# Reading a minibinder's interface, side chain by side chain

The starting design is a 92-residue helical minibinder that lays its first helix along a largely helical target, a required for excision 1-B domain-containing protein from Osmerus.

Target: MVPTDFKALVQRFYVLQTERVEAYRLFEEGYEAYLRTGPHYDFDHYRQLVHEITLAFCGMSNEVLEIKQRLQREHARPDLAEHVDKLQEKEKQKLELTARLQLARQRAQDHPEDLSCEEQIQHIRQEIIRNRGVLSDIMQDFKYDSEESE

Starting binder: DEERRYRRALRHPFRNSILPMLAKARIIMTADEPLSDEDYEEIVDLVEDLLEEVDEIEDEGGEVDDDELIAAVLDLVDEAVAEALERERRRR

Co-folded model of the target and the binder:
Amino acid sequence: MVPTDFKALVQRFYVLQTERVEAYRLFEEGYEAYLRTGPHYDFDHYRQLVHEITLAFCGMSNEVLEIKQRLQREHARPDLAEHVDKLQEKEKQKLELTARLQLARQRAQDHPEDLSCEEQIQHIRQEIIRNRGVLSDIMQDFKYDSEESE
Amino acid sequence: DEERRYRRALRHPFRNSILPMLAKARIIMTADEPLSDEDYEEIVDLVEDLLEEVDEIEDEGGEVDDDELIAAVLDLVDEAVAEALERERRRR
């Protein structure tokens, strides 16, 4: 009973991270479709995409918080809760970088004469790559710790 | 000039979409305890008030840097979440 509850929490946590990755992929695809409608942008469709993505990210984040609290309080695993905290800090950075990239890409398309836009885009893309690596490391640490003590 | 106004108008709808989303997700990710619906909505309202001020500045011909605006939104959220959680803990 108790080991099954812990195992279920850990598996739900992994599923949520998979759903996050898929949500980012869908967001990227929708943004690229929006960007291709320029210079007469179809922002009505983009607003609907953002609404749906917001609901998804908020729902997933609420579940992550609940999982963290249960790991800490019901299963006495503050070590795993700490990994979840680290993950959430880097996921906040990922959302910020995603927004910065989208704004920079639209600015670059609207102002092709401004050569600094492309340098900004490349900088943001490098930050996203670094962020992805840290997220991967955190998930591996979580997996190792959850399996070793089980 | 007309081209510039057209592009600014388009950016207002876009910015008013992405930045509130960023703020809403940030609130939930920053809180280490669930916030009340009232506290959550109050923080969202603060962000939307900030964005309305920025829209008014740009409608009057001002310029607002996107990177500075994003930073301001995130700082506002982080400060407001911390304050809301502290208030709730003191009331318990």
């Amino acid at each position: 009973m108790v080991p099954t509850d812990f195992k279920a929490l850990v598996q739900r946590f992994y599923v949520l991270q998979t759903e996050r990755v898929e949500a980012y992929r869908l967001f990227e695809e929708g943004y690229e479709a929006y960007l291709r409608t320029g210079p007469h942008y179809d922002f009505d469709h983009y607003r609907q995409l953002v609404h749906e993505i917001t609901l998804a990210f908020c729902g997933m984040s609420n579940e992550v918080l609940e999982i963290k609290q249960r790991l800490q309080r019901e299963h006495a695993r503050p070590d795993l809760a700490e990994h979840v905290d680290k993950l959430q800090e880097k996921e906040k950075q990922k959302l910020e970088l995603t927004a910065r990239l989208q704004l920079a890409r639209q600015r670059a398309q609207d102002h092709p004469e401004d050569l600094s836009c492309e340098e900004q885009i490349q900088h943001i893309r490098q930050e996203i790559i670094r962020n992805r690596g840290v997220l991967s490391d955190i998930m591996q640490d979580f997996k190792y710790d959850s399996e070793e003590s089980e | 000039d007309e081209e510039r106004r057209y592009r600014r108008a388009l950016r207002h709808p876009f910015r008013n979409s992405i930045l509130p989303m960023l703020a809403k997700a940030r609130i939930i990710m920053t809180a280490d305890e669930p916030l009340s619906d009232e506290d959550y909505e109050e923080i969202v309202d603060l962000v939307e008030d900030l964005l309305e001020e920025v829209d008014e500045i740009e409608d009057e011909g001002g310029e607002v840097d996107d990177d500075e605006l994003i930073a301001a939104v995130l700082d506002l959220v982080d400060e407001a979440v911390a304050e809301a959680l502290e208030r709730e803990r003191r009331r318990r």

On binder helix 1, F14 sits among the target's Y31, Y34, Y46 and L103, while I18 and M21 meet its F27. The following loop reaches the target's L65 and Q69, and helix 3 presents acidic side chains to its R100 and R107. All structures and binding outcomes here are predictions, with no measured affinities behind them.

Each design is built from, and compared with, the working design, meaning the best so far. Replacements always refer to the binder.

## Helix 3 and the later turns of helix 1

D66R is predicted to destabilize the complex greatly. In helix 3, D66 lies against the target's L103 and forms a salt bridge with its R107. Arginine would put like charges together there, but the variant has no reliably modelled placement, so the cause remains uncertain.

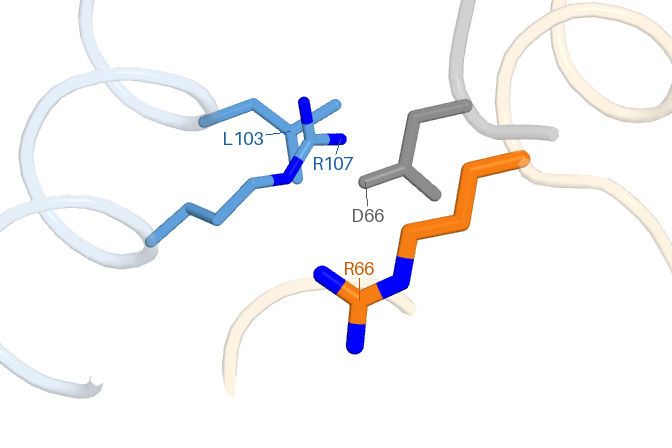
D66R near target L103 and R107, with the old side chain gray, the new one orange and target residues blue. Each close-up shows one of several predicted models, with close polar atoms joined by dashes; the text goes by what most predictions agree on, which may be fewer bonds.

With R11N+M29E+L74Y, predicted affinity decreases sharply. Position 11 makes no lasting contact either way, and Y74 meets the target's E96 as leucine does. Glutamate at 29 keeps methionine's contact with target K92 but loses E91, while binder I18 leaves target F27. No single replacement can be blamed.

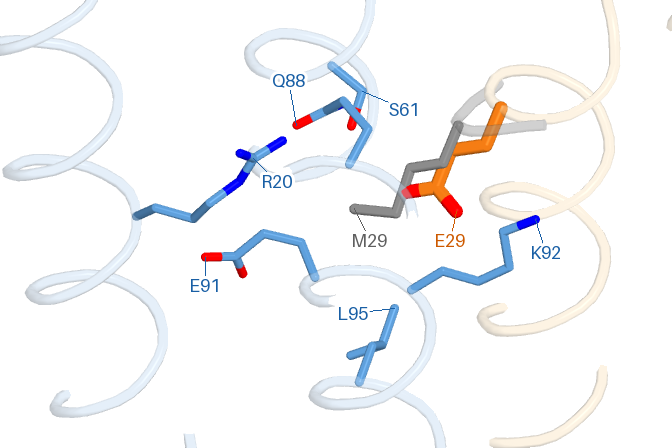
M29E among target S61, Q88, E91 and K92.

A25D makes the modelled interaction stronger. Midway along helix 1, alanine only grazes the target's F57, C58 and L95. Aspartate reaches far enough to rest against F57 and L95 and hydrogen-bonds to target S61, so it probably fills spare room while finding a polar partner. A25D enters the working design.

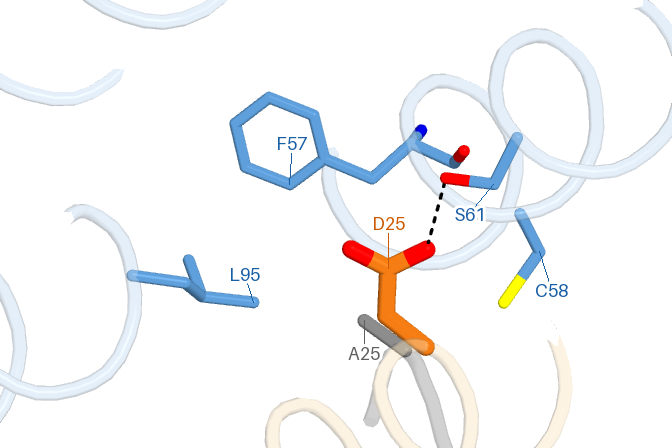
A25D beside target F57, C58, S61 and L95.

The modelled interaction gets weaker with R26D. Arginine lies along the target's K92 despite their like charges, whereas the shorter aspartate hardly reaches it. Contact from the long side chain may be worth more than a complementary charge.

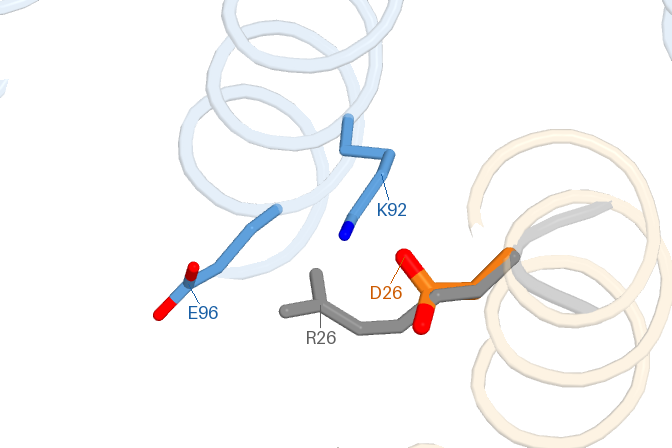
R26D with target K92 and E96.

Predicted affinity decreases with I70W. Isoleucine in helix 3 touches the target's R100; tryptophan adds A99 and E96, hydrogen-bonding to the latter. However, binder D66 loses target L103, and D67 loses its backbone hydrogen bond to R100 and cedes its R107 salt bridge to D66. The bulky ring may disturb how the helix sits.

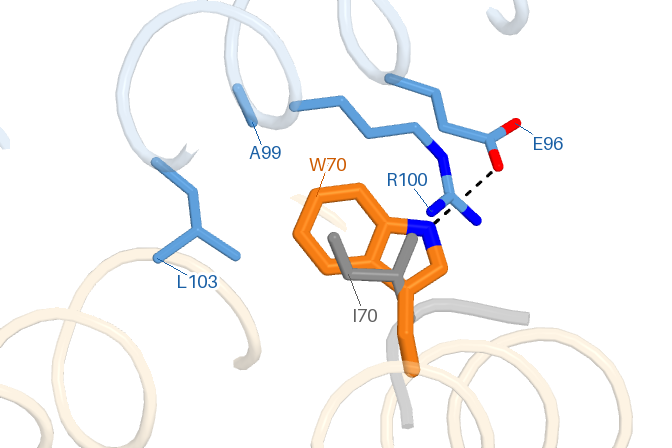
I70W among target E96, A99, R100 and L103.

## Along helix 1

S17N+D25E+R26Q leaves the modelled interaction about as strong as before. Asparagine extends position 17 from the target's V50 to its Y46 and R47. E25 keeps aspartate's contacts, adding a salt bridge to target R20 and a hydrogen bond to the C58 backbone, while Q26 largely lets go of target K92. Gains and losses may cancel, and the working design stands.

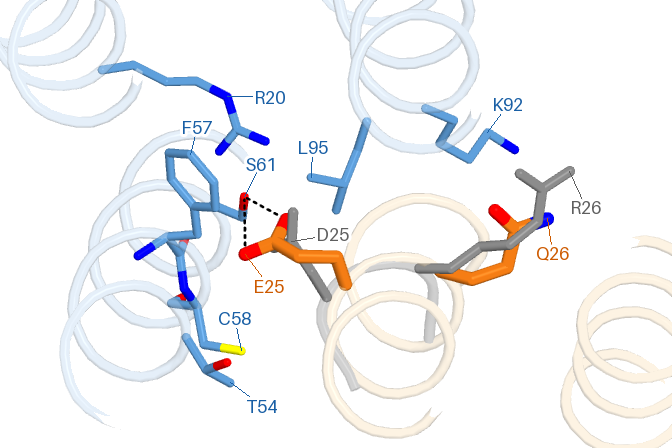
D25E and R26Q with target R20, F57, C58, S61 and K92.

I18E+R26P+L74I is predicted to destabilize the complex severely. The original residues touch the target's A99, K92 and E96, respectively, but the variant cannot be placed with confidence. A charge at a nonpolar contact and a proline within a helix are both plausible causes, and this design cannot separate them.

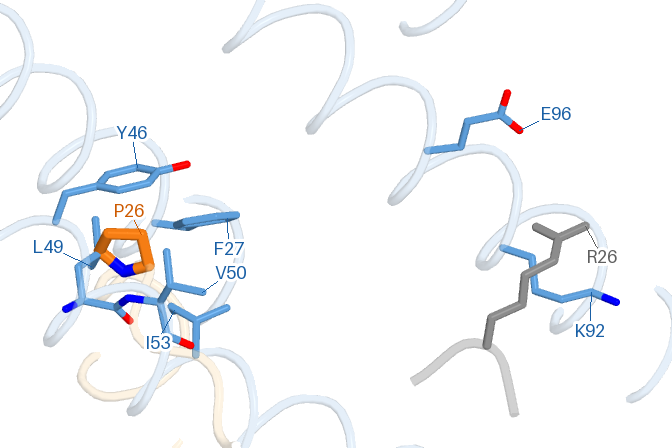
R26P, with the variant laid onto the earlier design's pose, shown with target K92 and E96.

## The flanks of the interface

D66K has little effect on predicted affinity and is not kept. In the working design, D66 rests on the target's L103 without a steady salt bridge, and lysine preserves that contact. Positive charge alone therefore seems not to explain D66R; arginine's shape, or the absence of A25D in that design, may matter.

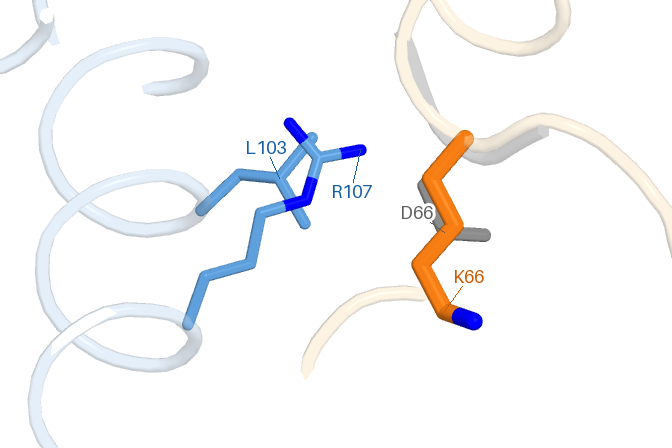
D66K beside target L103 and R107.

I28S weakens the modelled interaction. Late in helix 1, isoleucine covers the target's C58, S61 and N62, which serine only brushes. Binder D25 also loses target F57 and its hydrogen bond to S61, suggesting that the branched side chain helps seat its neighbour.

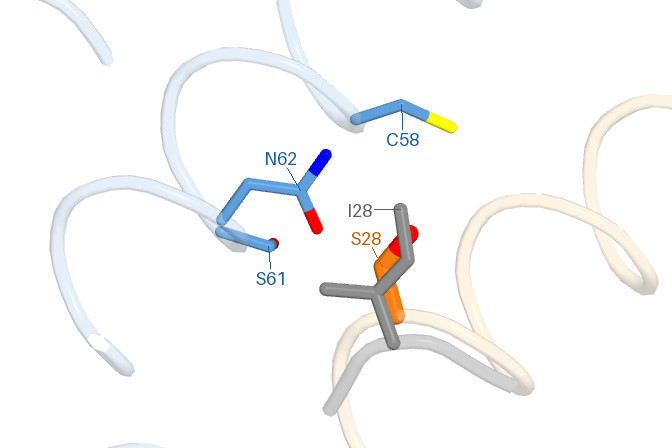
I28S facing target C58, S61 and N62.

With M29E alone, predicted affinity holds about level, and methionine stays. Glutamate trades the target's Q88 and E91 for S61 while retaining K92. This tolerance hints that the other replacements contributed to the loss with R11N+M29E+L74Y, although that design lacked D25.

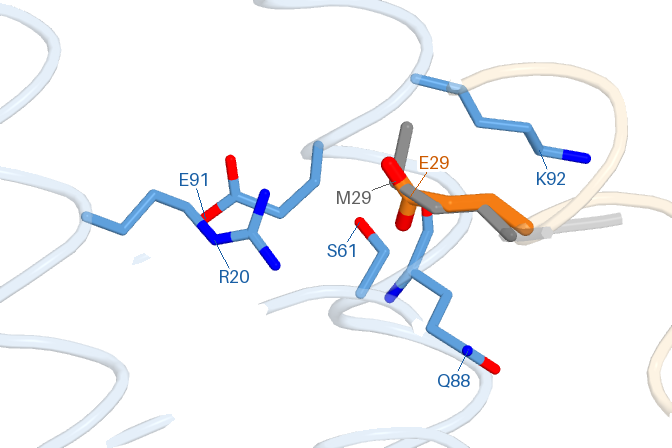
M29E with target R20, S61, Q88, E91 and K92.

D67S is predicted to leave the complex about equally stable. Serine gives up aspartate's salt bridges to the target's R100 and R107 and its hydrogen bond to Q120, but bonds to R100 through both backbone and side chain. The salt bridges may contribute little, as is common near solvent. D67 is retained.

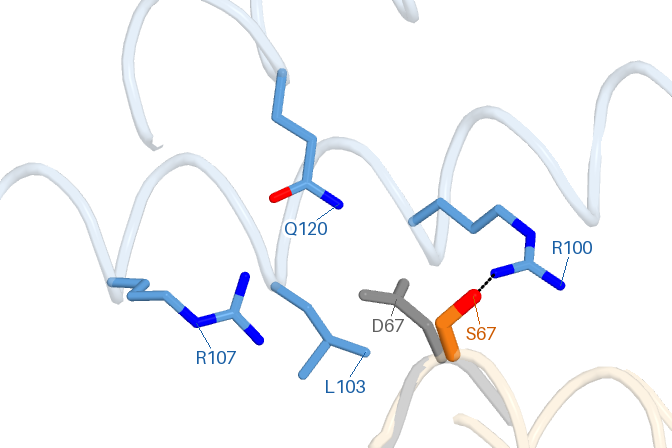
D67S near target R100, R107 and Q120.

## Both ends of helix 1 and the adjoining loop

Predicted affinity increases with R11F+S17T+I70V. Where arginine has no stable partner, F11 lies against the target's L103, Q106 and R107. T17 reaches target Y46 and R47 as well as V50, and V70 touches E96 as well as R100. Binder F14 also gains target Y31, Y46 and Q102. Better burial around these rings is a plausible explanation, but the credit belongs to the set, which joins the working design.

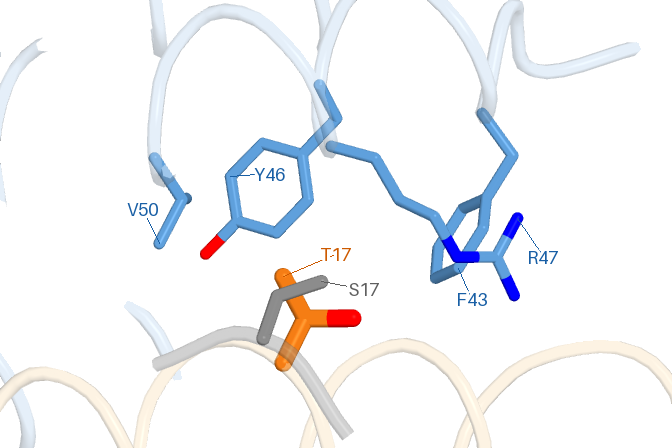
S17T among target F43, Y46, R47 and V50.

F11L+R26L+D32A is predicted to destabilize the complex. L11 loses phenylalanine's contacts, and binder F14 slips from target Y31, Y46 and Q102. L26 still touches target K92. In the loop, A32 replaces a salt bridge to target K68 with a backbone hydrogen bond and gives up Q69. Losses at either end could be responsible.

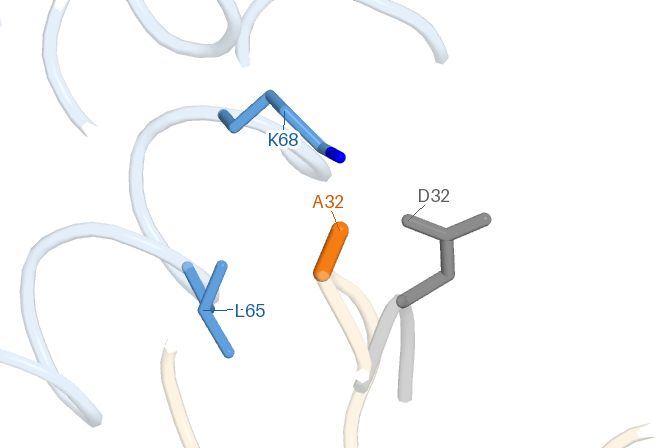
D32A beside target L65 and K68.

The modelled interaction gets weaker with I28F+E33A+P34E. Of isoleucine's partners on the target, F28 keeps only C58, and binder D25 again loses target F57. Loop positions 33 and 34 make at most glancing contact before or after. A poorly fitting ring is plausible, though removing proline could also loosen the loop.

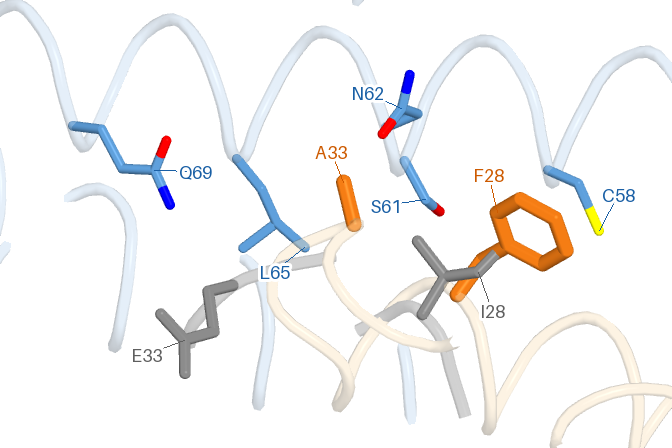
I28F and E33A with target C58, S61, N62, L65 and Q69.

T30S makes little difference to predicted affinity and is set aside. Threonine hydrogen-bonds to the target's K92, which serine scarcely touches, so this bond at the end of helix 1 appears dispensable.

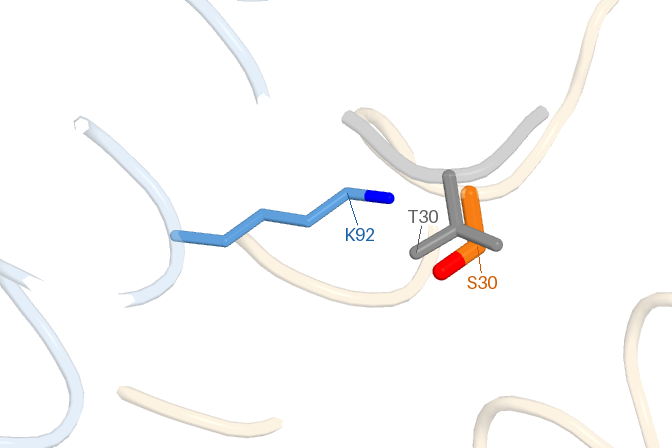
T30S next to target K92.

With F11R+D25A+E68D, predicted affinity decreases. Restoring arginine removes the ring's contacts with target L103, Q106 and R107, and restoring alanine removes the hydrogen bond to target S61 and the close fit against F57 and L95. Binder position 68 has no lasting target contact in either form, so the reversions are the likelier cause.

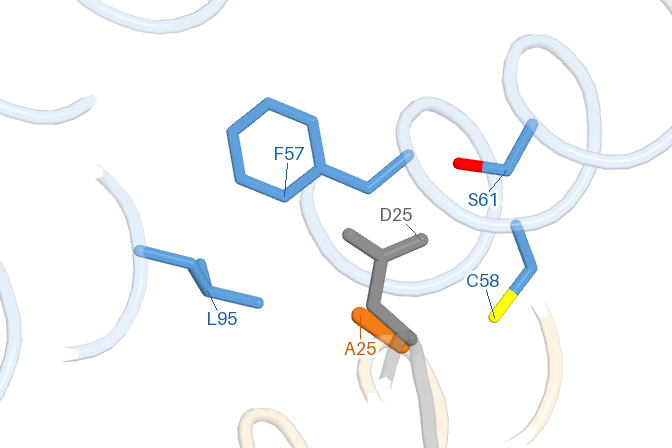
D25A beside target F57, C58, S61 and L95.

## What the target asks of a binder

The best design overall carries R11F+S17T+A25D+I70V. Its modelled interaction is much stronger than the starting design's, and its interface is confidently predicted.

Final binder: DEERRYRRALFHPFRNTILPMLAKDRIIMTADEPLSDEDYEEIVDLVEDLLEEVDEIEDEGGEVDDDELVAAVLDLVDEAVAEALERERRRR

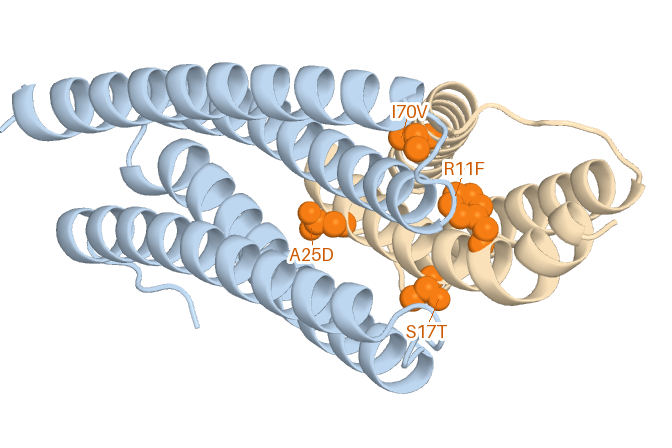
The final complex, with the target pale blue, the binder pale orange and side chains that differ from the start as orange spheres.

The predictions favor a nonpolar face on binder helix 1, with F14 among the target's aromatic rings and I18 and M21 against its F27. They also favor F11 over target L103, T17 near V50 and V70 beside R100, although these improve the model only as a tested group.

The clearest single gain is aspartate at binder position 25, which fills space and bonds to target S61; glutamate there is tolerated in combination. Position 28 appears to suit a branched aliphatic side chain, and position 26 a long one that reaches target K92. Binder positions 29, 30 and 67 each accept a polar replacement with little predicted change.

The predictions argue against serine at 28, aspartate at 26, tryptophan at 70 and arginine at 66, even though lysine is tolerated at 66. Glutamate at 18, proline at 26 and phenylalanine at 28 are suspect, but appear only alongside other replacements. Across this surface, a side chain's fit seems a better guide than its charge alone.